Scientist: How does a nanobody grip a site where aromatic side chains lie among charged ones, beside a strand with exposed backbone? It has to cover greasy surface without stranding polar groups. The target is a DUF6194 domain-containing protein from Pseudonocardia alni.

Target sequence: MLTCRQGWATVVRSDVNDTASDLDRPGAFRLNIGLPTARYRELFPTDPGIDPTTRDVLFPHPVHAAHRWVAVVQPDTTWPRVRELLDDAYDFAVRKHDNAIRRVHRMS

Starting nanobody: QVQLQESGGGLVQAGGSLRLSCAASGSFSRILETGWYRQAPGKQRELVAAIDFKGGTQYANSVKGRFTISRDNAANTVYLQMNSLKPEDTAVYYCNVLLVTSDGFVARYWGQGTQVTVSS

This is the structural model for those sequences.
């Protein structure tokens, strides 16, 4: 069974290395998700101008939007949609891994 | 390292009940979601039930009202109570855990699978 642990999604819980979302609040965390470009463009065809401290709202990652990362602080009502994005990111990461293996095998 | 301990399952007559359990152990900071998927011979794996970090639950339409997912935080264990079982519920049931590692990465883990067989 394939398990992908590469950086397709992360959770940050403090402002130590990232102050964009005001995470030094009790229980605060931000979930970050690396998306396929097509999926990202569907969500954010233009900059939505969303305050990255806003809870339960998807927004472009404050630093890594150029790499098609999105973020959400403390998902709640958005969790069903966020889970779909996590599934997309996981599947994308798995496909990239499998394609890299195929390239290596063809070159041998 | 994260390990999943699955238990439950077996052979039961139609109308019977079974209870599956899934416990995650090892090095992780939190669980985002735990659930069960099932796969019958010749079919694709499908979601059966899931419980998220907020306590929200999700069920496949085919099991609503018959299956209940629950969490025991003290035992760090998630349970699937399966009542009114039908032959169509026969499948291998896989625990799936979506969690955050201690260094902040999201990871997905699958159990070994537990056979559930419902005889008519």
């Amino acid at each position: 069974m394939l398990t992908c642990r590469q950086g397709w999604a992360t959770v940050v819980r403090s402002d130590v290395n990232d102050t964009a979302s005001d995470l030094d609040r009790p229980g605060a965390f931000r979930l970050n998700i690396g998306l396929p470009t097509a999926r990202y463009r569907e969500l954010f065809p233009t900059d939505p101008g969303i305050d990255p401290t806003t809870r339960d709202v998807l927004f472009p990652h404050p630093v890594h939007a150029a790499h098609r990362w999105v973020a959400v602080v403390q998902p709640d009502t958005t969790w069903p949609r966020v889970r779909e994005l996590l599934d997309d990111a996981y599947d994308f990461a798995v496909r990239k891994h499998d394609n890299a293996i195929r390239r290596v095998h063809r070159m041998s | 390292q994260v390990q999943l301990q699955e238990s439950g399952g077996g052979l039961v007559q139609a109308g019977g009940s079974l209870r599956l359990s899934c416990a995650a152990s090892g090095s992780f900071s939190r669980i985002l979601e735990t659930g069960w998927y099932r796969q019958a011979p010749g079919k694709q794996r499908e979601l059966v039930a899931a419980i998220d970090f907020k306590g929200g639950t999700q069920y496949a339409n085919s099991v609503k009202g018959r299956f209940t997912i629950s969490r025991d935080n003290a035992a760090n264990t998630v349970y699937l109570q399966m009542n009114s079982l039908k032959p169509e519920d026969t499948a291998v049931y896989y625990c799936n855990v979506l969690l955050v590692t201690s260094d902040g990465f999201v990871a997905r883990y699958w159990g070994q699978g537990t056979q559930v067989t419902v005889s008519s």

Colleague: Every structure and outcome here comes from a model's predictions, not from measurement. Numbering runs sequentially along each chain, with no antibody scheme. Each design is compared with the parent sequence, meaning the best so far.

Scientist: In the binder's CDR1, Arg30 rests on the target's Phe29, near its Arg13. What does Arg30Lys do?

Colleague: Predicted affinity is about the same, so the parent sequence stays. Lysine keeps both the Phe29 contact and the positive charge beside Arg13, changing little chemically.

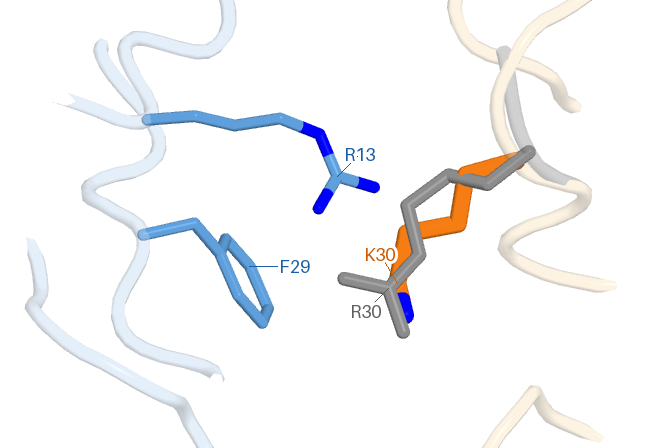
Arg30Lys near target Arg13 and Phe29, with the old side chain gray, the new one orange and target residues blue. Only one of the repeated predictions is pictured each time, with dashes for its possible hydrogen bonds; only those that persist from model to model count as bonds in the text.

Scientist: What about Arg30Leu with Val106Gly? Val106, in CDR3, lies against target Trp8, Ala9 and Thr10, with backbone hydrogen bonds to the first two.

Colleague: The modelled interface deteriorates. Leu30 leaves Phe29 and only grazes Arg13, while Gly106 keeps the hydrogen bonds but loses the packing. Either loss of nonpolar contact could be responsible.

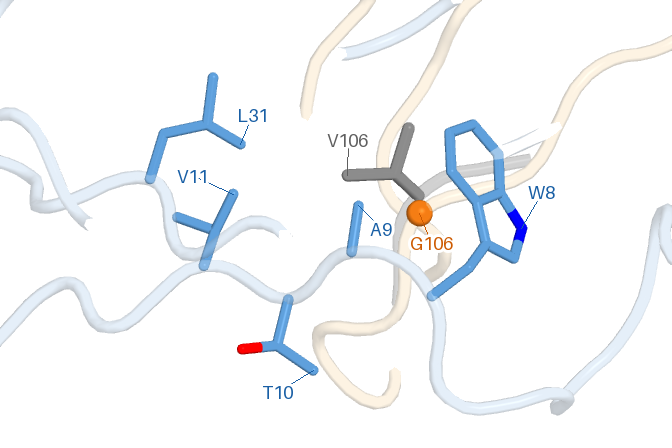
Val106Gly with target Trp8, Ala9, Thr10, Val11 and Leu31.

Scientist: Gly104 in CDR3 makes a backbone hydrogen bond with the target's Val11. How does Gly104Asp fare?

Colleague: Predicted affinity hardly moves, and the swap is not kept. Aspartate preserves that bond and adds a salt bridge to target Arg13. An exposed ion pair may only repay the cost of displacing water.

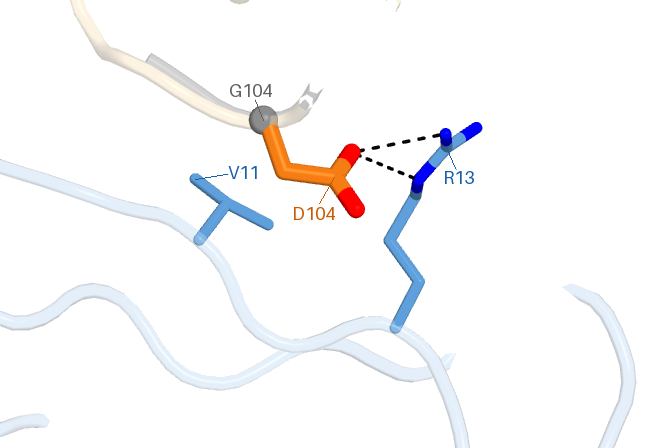
Gly104Asp with target Val11 and Arg13.

Scientist: In CDR2, Lys54 leans on the target's Asp76. What happens with Lys54Tyr?

Colleague: Predicted affinity is far lower, and the model cannot place the binder reliably. A bulky ring may fit poorly against this target loop, but there are no trustworthy contacts to confirm that.

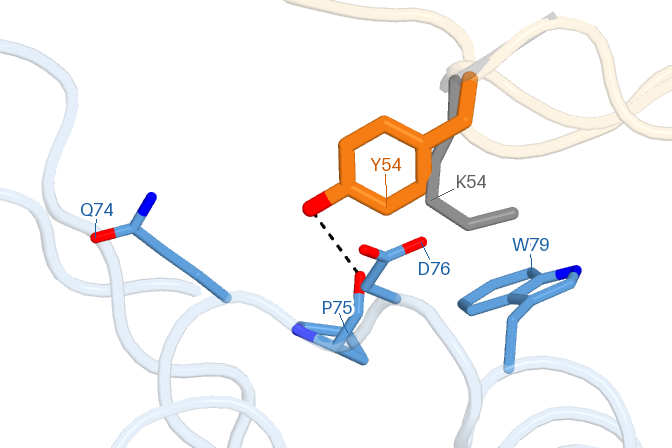
Lys54Tyr with target Gln74, Pro75, Asp76 and Trp79.

Scientist: Take Gly104Tyr with Arg108Pro. Gly104 has its bond to Val11, and Arg108, also in CDR3, pairs with target Asp87 and touches Tyr90.

Colleague: The modelled interface is neither better nor worse, so the parent sequence stands. Tyr104 keeps the backbone bond and meets Arg13. Pro108 gives up the salt bridge but stays against Tyr90. Both swaps could be neutral, or they could offset each other.

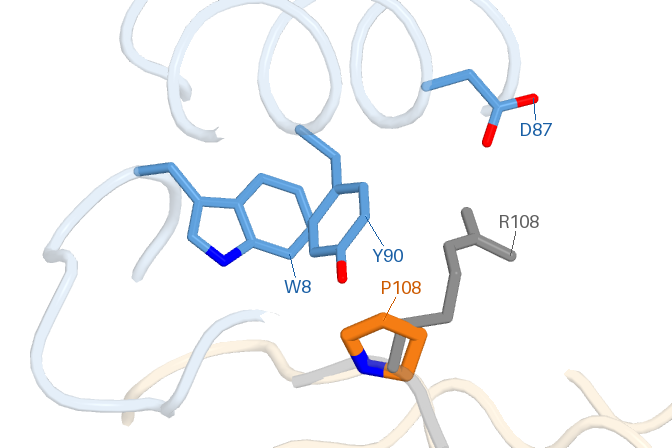
Arg108Pro with target Trp8, Asp87 and Tyr90.

Scientist: And Leu32Asn with Val106Ile? The binder's Leu32, in CDR1, just brushes target Trp79, while Val106 lies along the target strand.

Colleague: The modelled interface deteriorates sharply, leaving no dependable binding mode. Isoleucine might crowd the strand, or asparagine might unsettle CDR1. The two effects cannot be separated.

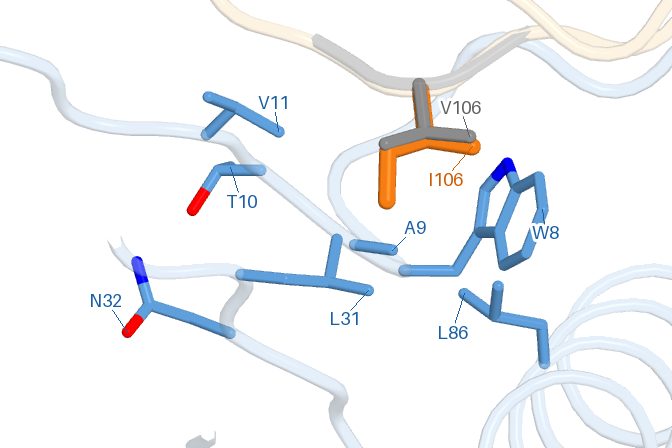
Val106Ile, laid onto the earlier design's pose, with target Trp8, Ala9, Thr10, Val11, Leu31, Asn32 and Leu86.

Scientist: Back at the binder's Lys54, which touches Asp76, what does Lys54Glu give?

Colleague: Lower predicted affinity. Glutamate still lies against Asp76, putting two negative charges together. Repulsion is a likely contributor, though the tyrosine result suggests that charge is not the only constraint here.

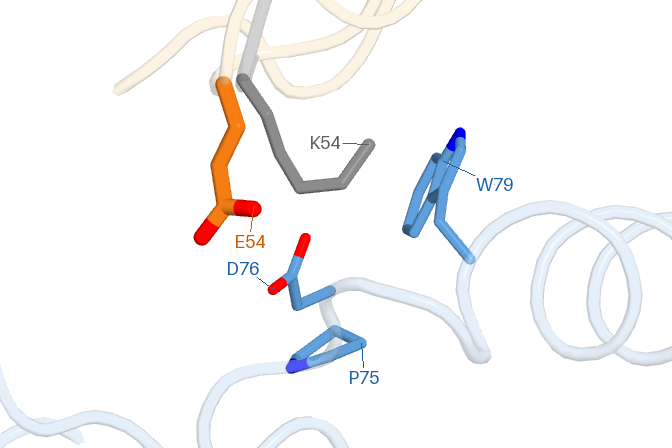
Lys54Glu with target Pro75, Asp76 and Trp79.

Scientist: Phe105 in CDR3 covers the target's Gly7 and Thr10. What about Phe105Gln?

Colleague: Predicted affinity holds level, and the parent sequence is unchanged. Glutamine trades that packing for a hydrogen bond to the Gly7 backbone, so the position seems to accept either kind of contact.

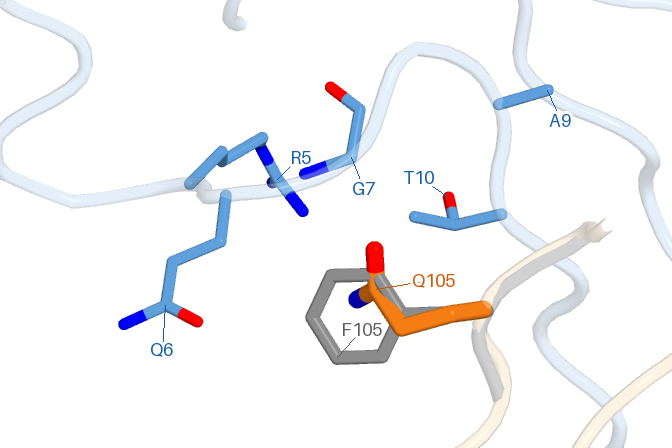
Phe105Gln with target Arg5, Gln6, Gly7, Ala9 and Thr10.

Scientist: Tyr109, at the end of CDR3, has no lasting contact with the target. Does Tyr109Glu matter?

Colleague: The modelled interface is essentially as good as before, and the swap is dropped. Glutamate finds no steady partner either. A salt bridge appears elsewhere, between binder Lys54 and target Asp76, without evident benefit.

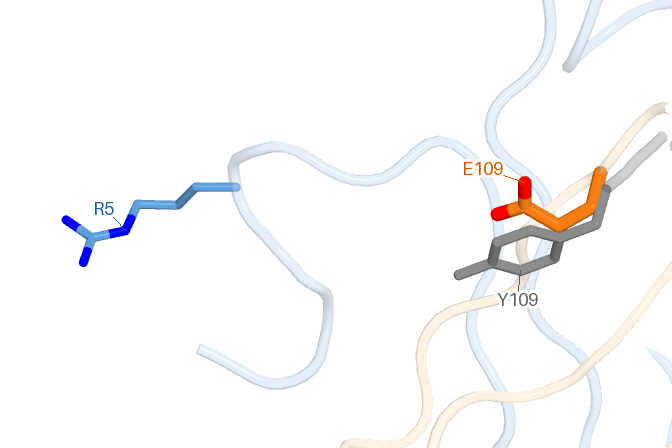
Tyr109Glu with target Arg5.

Scientist: Consider Leu32Pro with Lys54Asp, replacing the binder residues that brush Trp79 and touch Asp76.

Colleague: Predicted affinity is lower. Neither new residue holds a contact, and binder Phe53 loses its seat on target Phe29, Pro75 and Trp79. Framework residues Tyr37 and Leu47 meet the target helix instead, suggesting a shifted binder. Proline's rigidity or an acid near Asp76 could cause that.

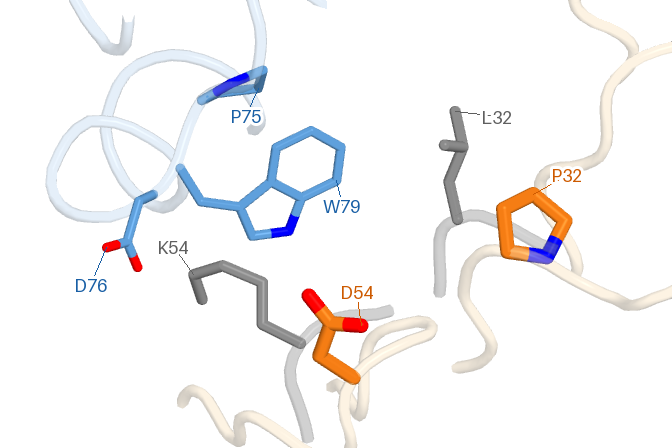
Lys54Asp and Leu32Pro with target Pro75, Asp76 and Trp79.

Scientist: What if Phe105, over target Gly7 and Thr10, becomes tyrosine, as Phe105Tyr?

Colleague: There is no real change in predicted affinity, so phenylalanine stays. The ring makes the same contacts, and the added hydroxyl gains no partner. Like glutamine, it points to a tolerant position.

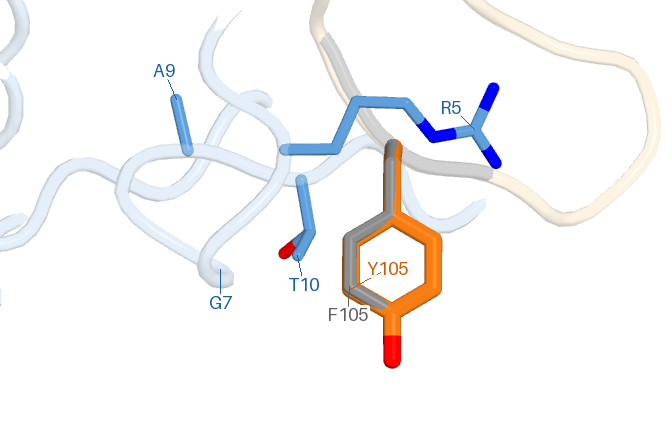
Phe105Tyr with target Arg5, Gly7, Ala9 and Thr10.

Scientist: Asp52 in CDR2 sits against the target's Trp79. How does Asp52Val turn out?

Colleague: The modelled interface deteriorates. Valine still touches Trp79, so the contacts don't explain it. Aspartate often helps shape a turn, and it may be doing that in CDR2.

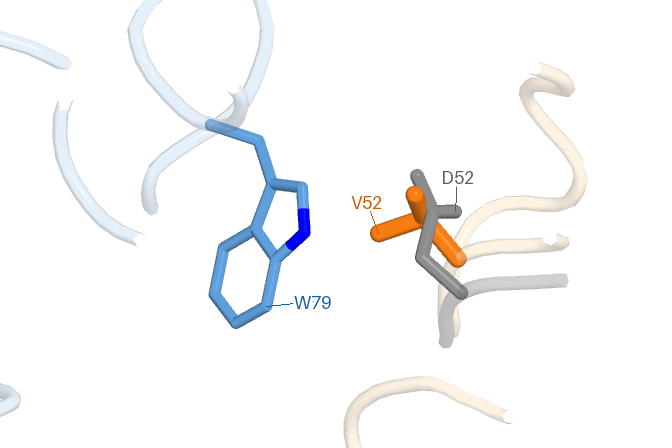
Asp52Val with target Trp79.

Scientist: In CDR3, Val100 touches target Val11, and Val106 lies along Trp8 to Thr10. What do Val100Phe and Val106Trp do together?

Colleague: Predicted affinity is much lower, with no credible placement of the binder. Large rings may keep the two backbones from pairing. Every design that alters Val106 has fared worse, though each also carries a second swap.

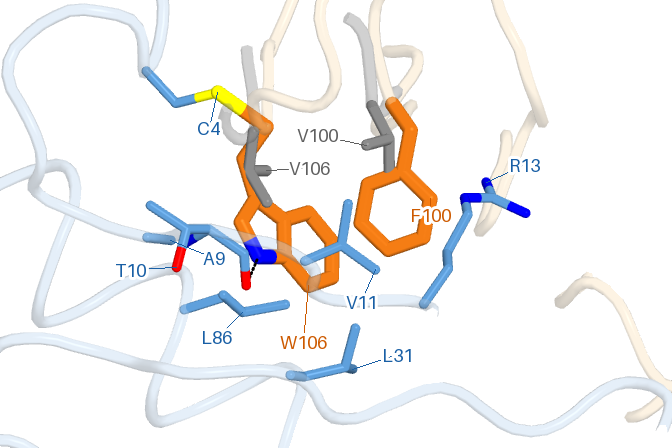
Val106Trp and Val100Phe with target Cys4, Ala9, Thr10, Val11, Arg13, Leu31 and Leu86.

Scientist: How about Leu32Met with Leu98Val? Leu32 skims target Trp79, while Leu98 in CDR3 contacts both Trp8 and Trp79.

Colleague: The modelled interface deteriorates greatly. Met32 reaches target Phe29 and Trp79, but the shorter Val98 loses both tryptophans and only grazes Leu86. A gap at position 98 is a plausible cause, although methionine cannot be cleared.

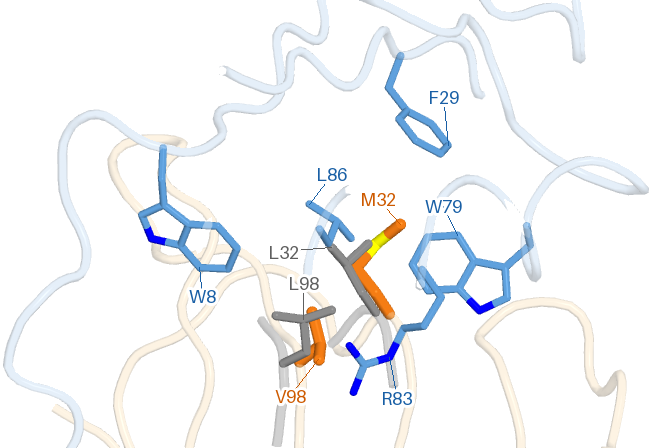
Leu98Val and Leu32Met with target Trp8, Phe29, Trp79, Arg83 and Leu86.

Scientist: What does Arg108Pro do alone, replacing the arginine that pairs with target Asp87 and touches Tyr90?

Colleague: Predicted affinity is higher, and this becomes the parent sequence. Proline keeps the Tyr90 contact without the salt bridge. Binder Leu98 exchanges Trp79 for target Arg83, Thr101 meets target Cys4, and Gln58 loses its hydrogen bond to Arg83. Proline may stiffen CDR3 in a useful shape. Tyr104 apparently masked this gain in the earlier pair.

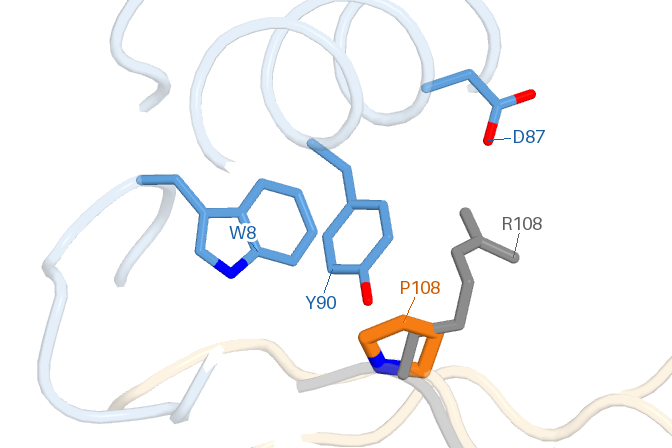
Arg108Pro with target Trp8, Asp87 and Tyr90.

Scientist: On that parent sequence, take Gln58Arg with Gly104Asp. Gln58 in CDR2 now has no steady contact, and Gly104 still bonds to target Val11.

Colleague: The modelled interface improves, and both swaps are carried forward. Asp104 keeps the backbone bond and pairs with Arg13. Binder Asn96 gains a hydrogen bond to Arg83, and Leu98 regains Trp79. Yet Arg58 sits near the like-charged Arg83, and Gly104Asp alone was neutral on the earlier parent, so neither swap can claim the credit.

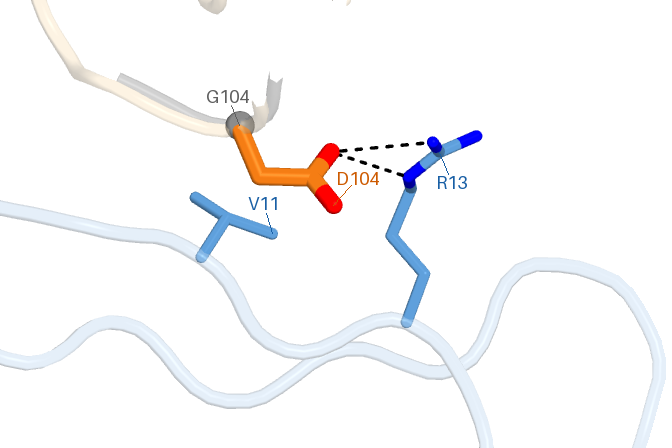
Gly104Asp with target Val11 and Arg13.

Scientist: What about Arg30Phe with Lys54Asn? Arg30 rests on target Phe29, and Lys54 currently forms a salt bridge with Asp76.

Colleague: Predicted affinity is higher, making this the parent sequence. Phe30 lies against both Phe29 and Arg13, and Asn54 hydrogen bonds to the backbone of target Pro75. Binder Ser29 now bonds to Arg13, which loses its salt bridge with Asp104, and Leu32 reaches Phe29. A flat ring suits aromatic and arginine neighbours, while a small neutral amide avoids tyrosine's bulk and the acids' charge. Either or both may help.

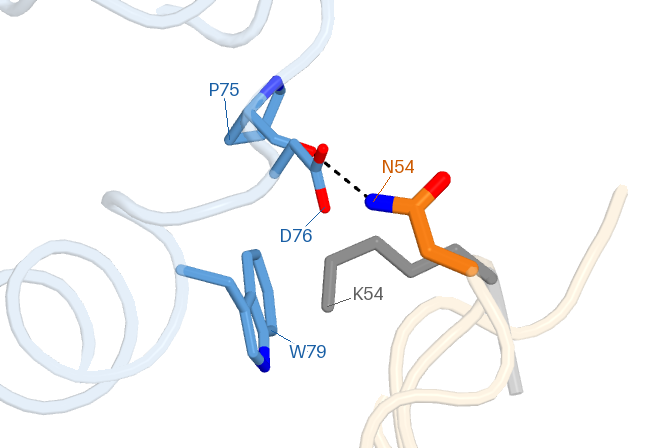
Lys54Asn with target Pro75, Asp76 and Trp79.

Scientist: Glu33 in CDR1 touches target Trp79 and Arg83, hydrogen bonding to the first and forming a salt bridge with the second. What does Glu33Leu do?

Colleague: Predicted affinity is far lower. Leucine still touches Trp79 but can make neither polar bond. Binder Phe30 also slips off Phe29, and Phe53 leaves Pro75 and Trp79. The glutamate probably holds the surrounding loops in register.

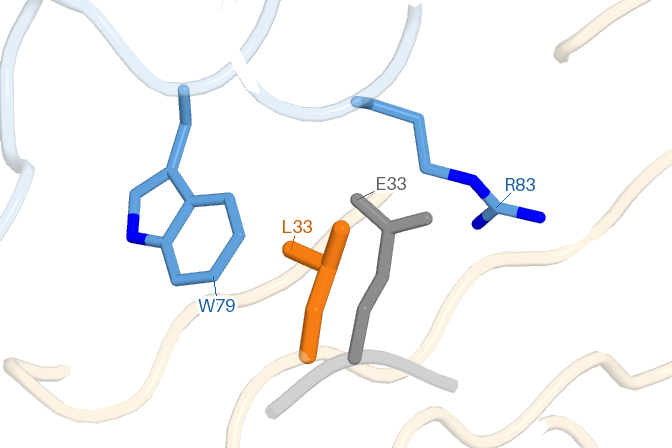
Glu33Leu with target Trp79 and Arg83.

Scientist: Which design is best overall?

Colleague: The one that keeps Glu33 and carries Arg30Phe, Lys54Asn, Gln58Arg, Gly104Asp and Arg108Pro. Its predicted affinity is far higher than the starting nanobody's, and the interface is modelled with confidence.

Final sequence: QVQLQESGGGLVQAGGSLRLSCAASGSFSFILETGWYRQAPGKQRELVAAIDFNGGTRYANSVKGRFTISRDNAANTVYLQMNSLKPEDTAVYYCNVLLVTSDDFVAPYWGQGTQVTVSS

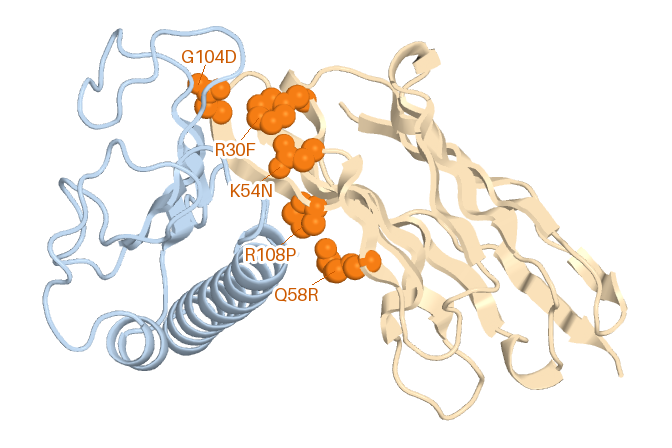
The whole final complex, with the target pale blue, the binder pale orange and the side chains that differ from the start as orange spheres.

Scientist: So what does this target want from a binder?

Colleague: The predictions favor two anchoring regions. Around the target's Trp79 and Arg83, they favor glutamate at binder position 33, aspartate over valine at 52, and nonpolar cover from Leu32, Phe53 and Leu98. Along the target strand from Trp8 to Val11, they favor backbone pairing through binder positions 104 and 106, with compact valines at 100 and 106, though the evidence for those valines and leucines comes from paired swaps.

At the edges, they favor proline at 108 against target Tyr90 and, as a pair, phenylalanine at 30 by Phe29 and Arg13 with asparagine at 54 by Pro75. Binder positions 105 and 109 look tolerant. The things to avoid are an acid or bulky ring at 54, loss of the carboxylate at 33, and probably shortening Leu98 or enlarging the CDR3 valines. Salt bridges deserve individual judgment: the one from Glu33 appears central, while the predictions improve without those from binder positions 54 and 108.